The target is TsaB from Chlamydiia, the dimerization subunit of the tRNA (adenosine(37)-N6)-threonylcarbamoyltransferase complex. The site is a largely hydrophobic helical surface, with basic side chains and a few loop residues around it.

Target sequence: MRSLIIDTSTERGCAAFFEDQKKRFACELPHGLNNSKYLLPEIHRALKSLNWGLQDVDFIAVGVGPGSYTGIRVGVMVAKSMAFALKKPLVSFCSLEGFLPSQDGPFAAIIDARIGGAYLLKGVALKGCGTFEGKAQIVELNQLEHLLKDVKYLVTPQALLIKKKLNELYPEREWIWEEKDPNLFYLNNLATSRYVKGEFGDGRHVELLYLRKTQAELEKEKQKT

The starting design is a 63-residue minibinder with three helices: MFDFDLDGLSPRDERLLRFAQKRAQKLLTHPEELSPAQLAKINRLVNGPITQELVEEFMRLNY

Structures and outcomes alike are computed, reflecting how a model rates each interface rather than any measurement. Every variant edits the template, meaning the best binder so far.

L28A shortens a helix 1 leucine that lies against the target's Ser36, Lys37 and Val74. The variant scores below the template. It cannot be placed reliably, so there are no new contacts to read; perhaps this template cannot spare the leucine's packing.

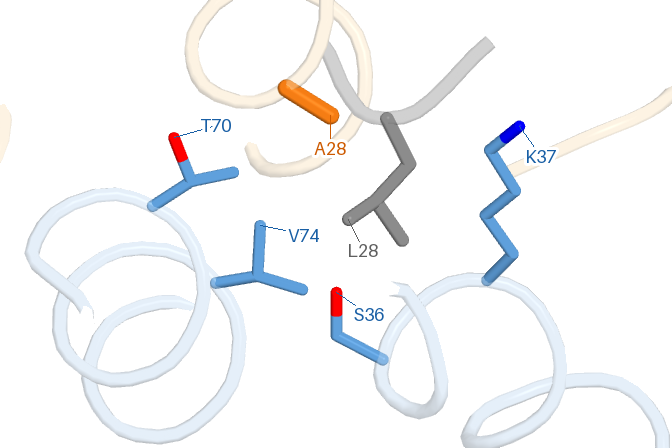
L28A beside target Ser36, Lys37 and Val74, with the old side chain gray, the new one orange and the target's residues blue. In every panel, a dashed line is a polar contact in that particular model; the text counts only contacts that most of the models share.

Q21F replaces a helix 1 glutamine that rests on target Leu40. The modelled interaction gets stronger, and the edit is carried forward. Phe21 keeps that contact and adds the target's Val78 and Met82, a greasy patch that probably suits an aromatic ring better than an amide.

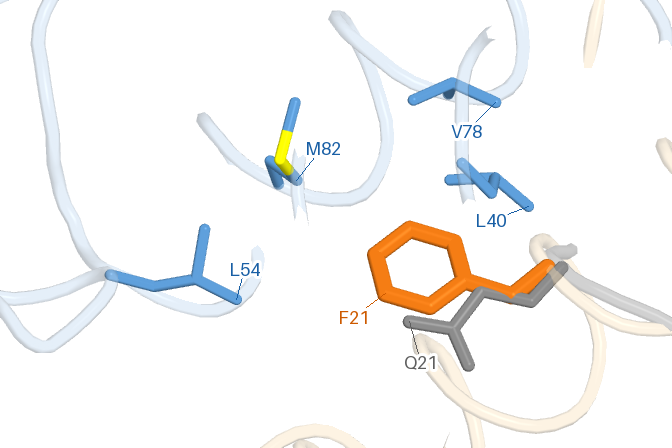
Q21F with target Leu40, Val78 and Met82.

I50V trims a loop residue that touches target Lys80 and Phe84 and hydrogen-bonds through its backbone to Arg204. This scores below the template. Valine keeps the packing and the main-chain pairing, but other hydrogen bonding to Arg204 goes, and binder Asn47 stops packing against target Tyr210. This edge of the interface may have loosened.

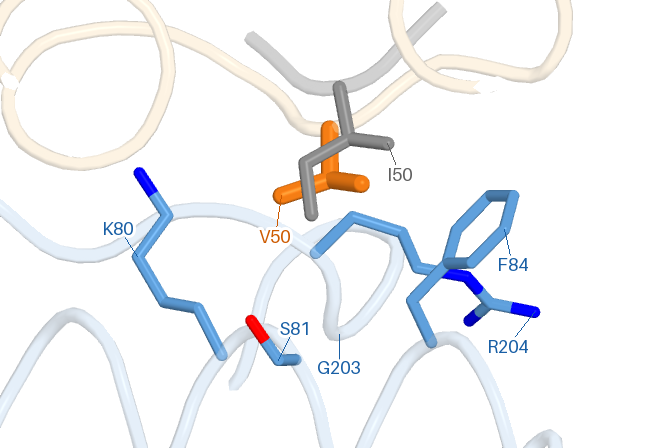
I50V near target Lys80, Phe84 and Arg204.

T51W changes the neighbouring threonine, which only grazes target Arg204. The modelled interaction gets much weaker, and no dependable docking emerges. The loop may lack room for an indole, though there are no contacts to confirm it.

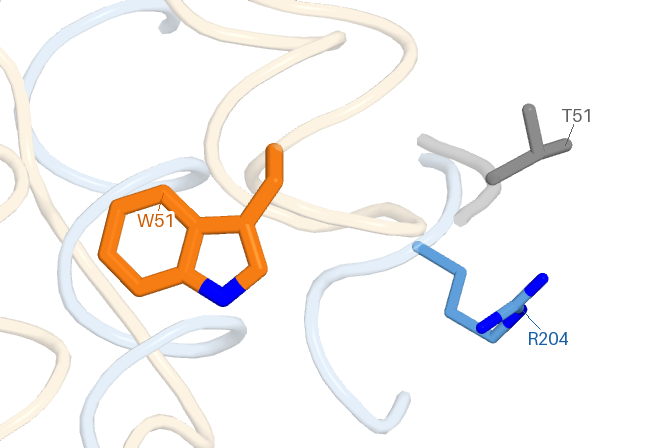
T51W laid onto the template's pose, beside target Arg204.

L45F alters a helix 2 leucine that sits on target Met77 and bonds to Lys80 through its backbone. The variant scores above the template and replaces it. Phe45 keeps both interactions and spreads over the target's Lys80 and Ser81, so broader coverage of this helix is the likely gain.

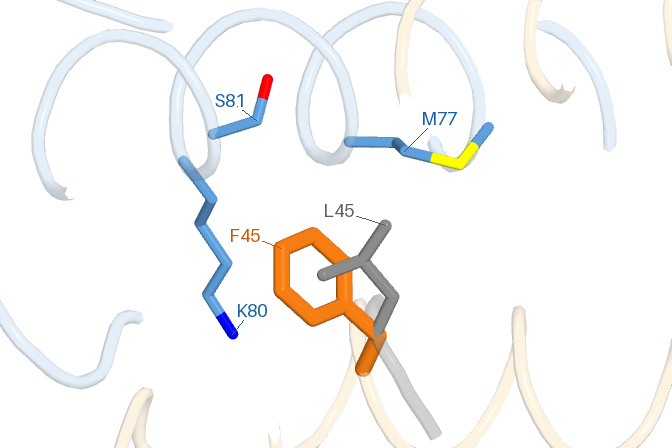
L45F against target Met77, Lys80 and Ser81.

L28A is now made with Phe21 and Phe45 in place, the leucine again touching target Ser36, Lys37 and Val74. The modelled interaction strengthens, and Ala28 joins the template. Alanine reaches the same residues, while the binder's Ala24, Gln25 and Leu27 gain contacts with target Met77, the Lys37 backbone and Arg73, respectively. Plausibly, once the rings anchor the binder, a small side chain lets helix 1 settle closer.

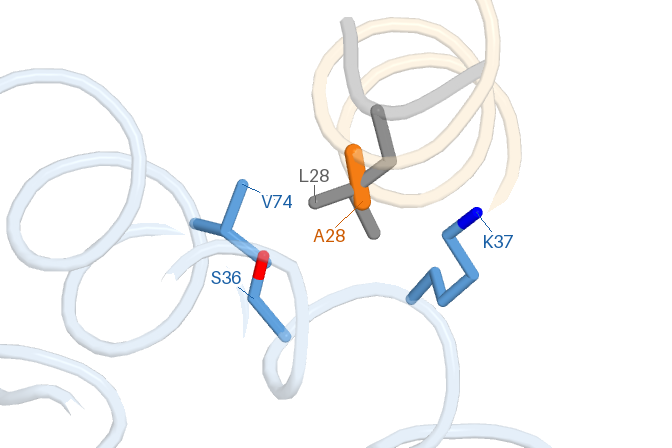
L28A alongside target Ser36, Lys37 and Val74.

I50V is applied to this template, where the isoleucine leans on target Lys80, Phe84 and Arg204. The two designs score about level, so the template stands. Valine gives up the Arg204 packing, while binder Phe58 picks up target Met77. The cost of this trim seems to depend on the rest of the binder.

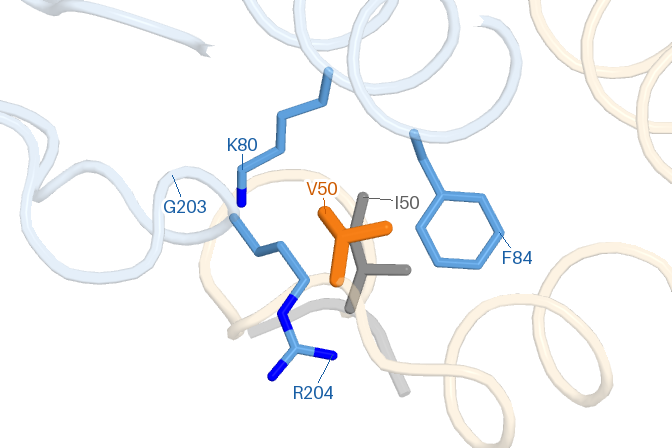
I50V with target Lys80, Phe84 and Arg204.

F4V+F21L+A24V+V46G spans much of the interface. Phe4 contacts target Ile43, His44, Leu47 and Leu54; Phe21 contacts target Leu40, Leu54, Val78 and Met82; Ala24 meets target Met77; and Val46 covers target Arg73, Val76 and Met77. The variant scores far below the template. Val4 loses Ile43 and Leu54, Leu21 loses Leu54, and Gly46 retains only the backbone bond to target Lys80, although Val24 adds target Val74. Lost hydrophobic volume is the likely cause, but no single edit can be blamed.

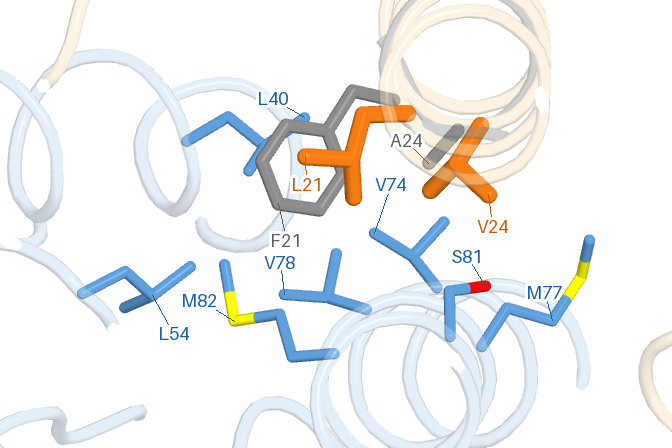
F21L and A24V among target Leu40, Leu54, Val74, Met77 and Met82.

N47D puts a charge on a helix 2 residue that packs against and hydrogen-bonds to target Tyr210. The modelled interaction is essentially unchanged, and Asn47 stays. Aspartate makes the same contacts, suggesting that the tyrosine accepts either partner.

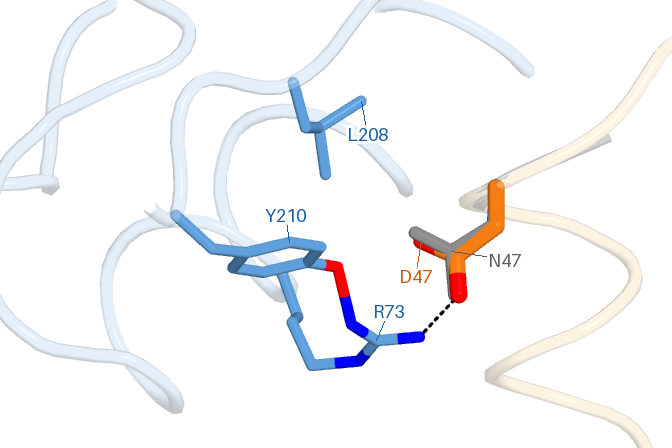
N47D near target Arg73, Leu208 and Tyr210.

A20L+L39Q+I50V+F58M involves every helix. Ala20 skims target Met77 and Ser81, Leu39 just reaches target Arg73, Ile50 lies on target Lys80, Phe84 and Arg204, and Phe58 has no consistent contact. This scores above the template, and all four edits are kept. Leu20 now presses on Ser81, Gln39 hydrogen-bonds to Arg73, Val50 holds only Phe84, and Met58 brushes Met77. Binder Asp5 also gains a main-chain bond with target Leu54. Fuller packing at 20 and a polar partner for the arginine could both help, but neither is tested alone.

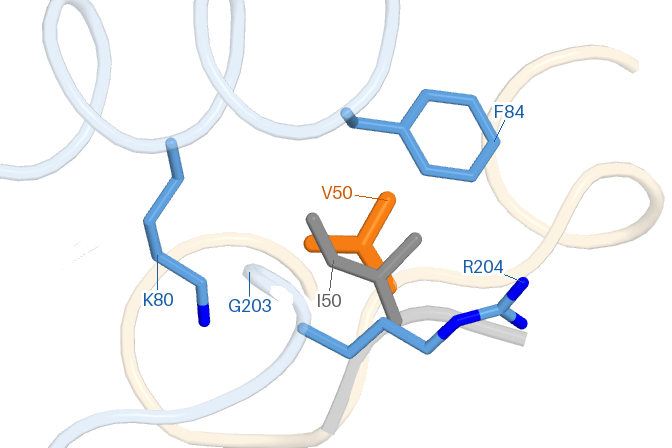
The I50V edit of this variant, beside target Lys80, Phe84 and Arg204.

In D13G+Q39D+N47T+V50L, the outgoing residues form a salt bridge to target Lys87, bond to Arg73, bond to Tyr210 and touch Phe84, respectively. The modelled interaction gets weaker. Gly13 loses the salt bridge and Thr47 the hydrogen bond, while Asp39 pairs with Arg73 and Leu50 adds target Lys80 and Arg204. The polar losses, perhaps with glycine destabilizing helix 1, appear to outweigh the gains.

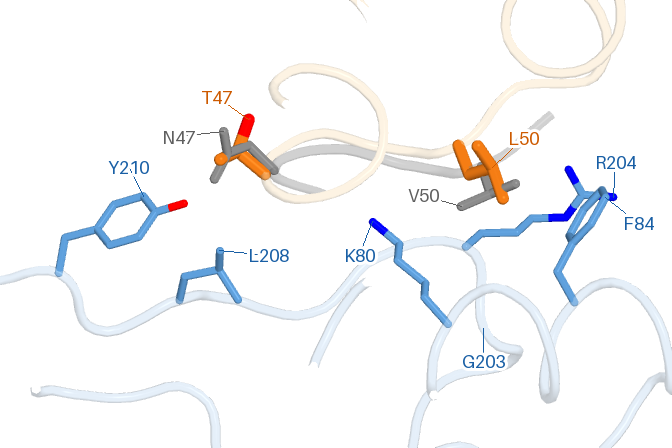
V50L and N47T with target Lys80, Phe84, Arg204 and Tyr210.

N43D changes a helix 2 asparagine that hydrogen-bonds to target Arg73. It scores on a par with the template and is not retained. Asp43 forms a salt bridge instead, whose added attraction may be offset by the cost of desolvating the charges.

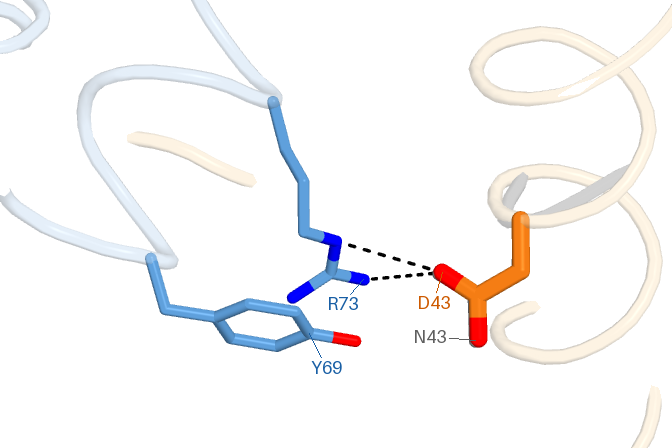
N43D beside target Tyr69 and Arg73.

D3S+F4T+R23F+F45D edits the N-terminal loop and helices 1 and 2. The Asp3 backbone bonds to target His44, Phe4 occupies the patch around target Leu47, Arg23 lies on target Met77, and Phe45 covers target Met77, Lys80 and Ser81. The modelled interaction becomes far weaker. The binder shifts: Ser3 and Thr4 make no lasting contact, Asp45 keeps only its backbone bond to Lys80, and Phe23 still meets Met77. Swapping interface rings for small polar groups probably does the damage, though the shares cannot be separated.

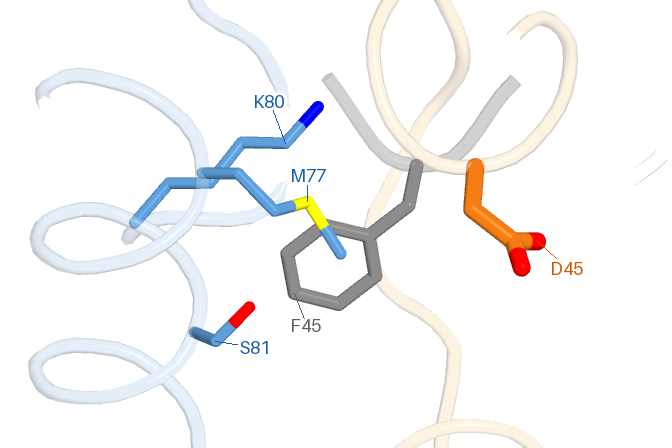
F45D with target Met77, Lys80 and Ser81.

L9W+R23I+Q25V+V46D replaces Leu9 on target Leu86, Arg23 on target Met77, Gln25 bonded to the target's Lys37 backbone, and Val46 on target Arg73, Val76 and Met77. The result scores far below the template. Trp9 moves to target Leu54, Ile23 stays on Met77, and Val25 trades its hydrogen bond for packing. Asp46 forms a salt bridge with Arg73 and touches target Leu208, but leaves Val76 and Met77. Binder Phe4 also loses target Ile43 and Leu47. A disturbed N-terminal loop and a carboxylate in a nonpolar spot are both plausible causes.

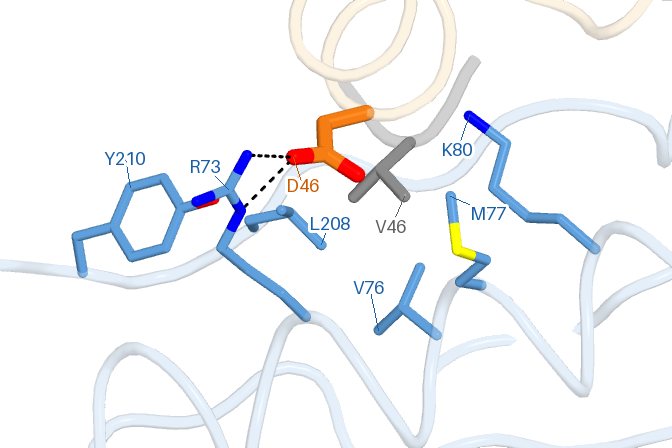
V46D among target Arg73, Val76, Met77, Lys80 and Leu208.

L17I changes the branching of a helix 1 residue that contacts target Ser81, Ala85 and Leu86. The modelled interaction holds about steady, and Leu17 remains. Isoleucine loses Leu86, but binder Gly8 bonds to target Gln55 and binder Gln25 reaches target Leu40, which may compensate.

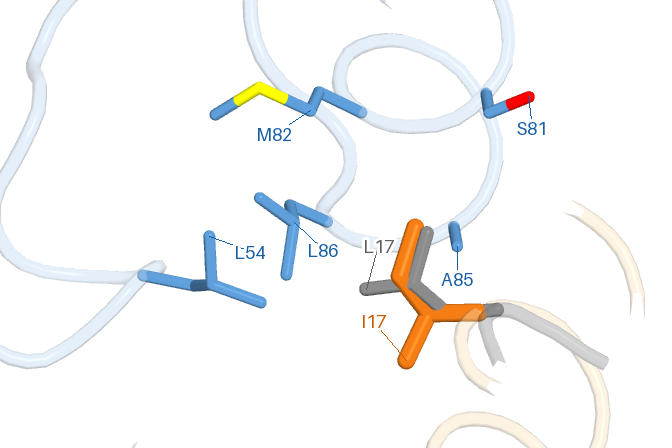
L17I near target Ser81, Ala85 and Leu86.

The best design is A20L+Q21F+A28-bearing L28A combined with L39Q+L45F+I50V+F58M. It scores far above the start and has a confidently predicted interface.

Its sequence: MFDFDLDGLSPRDERLLRFLFKRAQKLATHPEELSPAQQAKINRFVNGPVTQELVEEMMRLNY

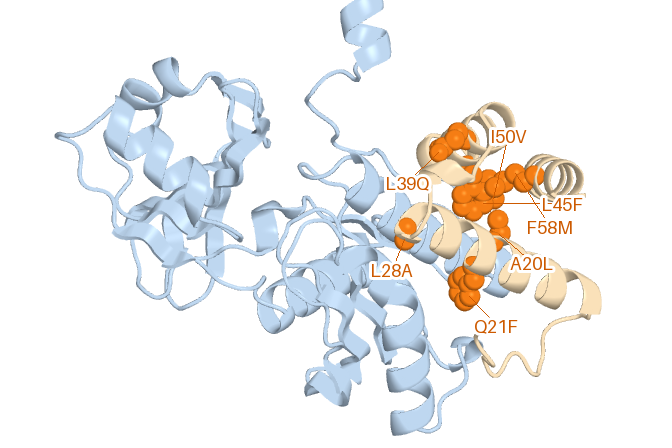
The final complex, with the target pale blue, the binder pale orange and the side chains that differ from the start as orange spheres.

The predictions favor a binder that covers this target's helices with large hydrophobic side chains. The clearest cases are Phe21, against target Leu40 and Met82, and Phe45, across target Met77, Lys80 and Ser81. Binder Phe4 and Val46 also appear to carry the interface, though that evidence comes from combined edits. With Phe21 and Phe45 present, alanine is preferred at binder position 28. Leu20, Gln39, Val50 and Met58 are favored only as a group, and valine at 50 brings no benefit alone.

Around this core, the predictions favor keeping polar partners for the target's Lys87, Arg73 and Tyr210. An amide or an acid serves about equally at binder positions 43 and 47, as does leucine or isoleucine at 17. They disfavor tryptophan at 51 and combinations that put glycine at 13, shrink the hydrophobic anchors or place an acid at 45 or 46, even when a new salt bridge forms.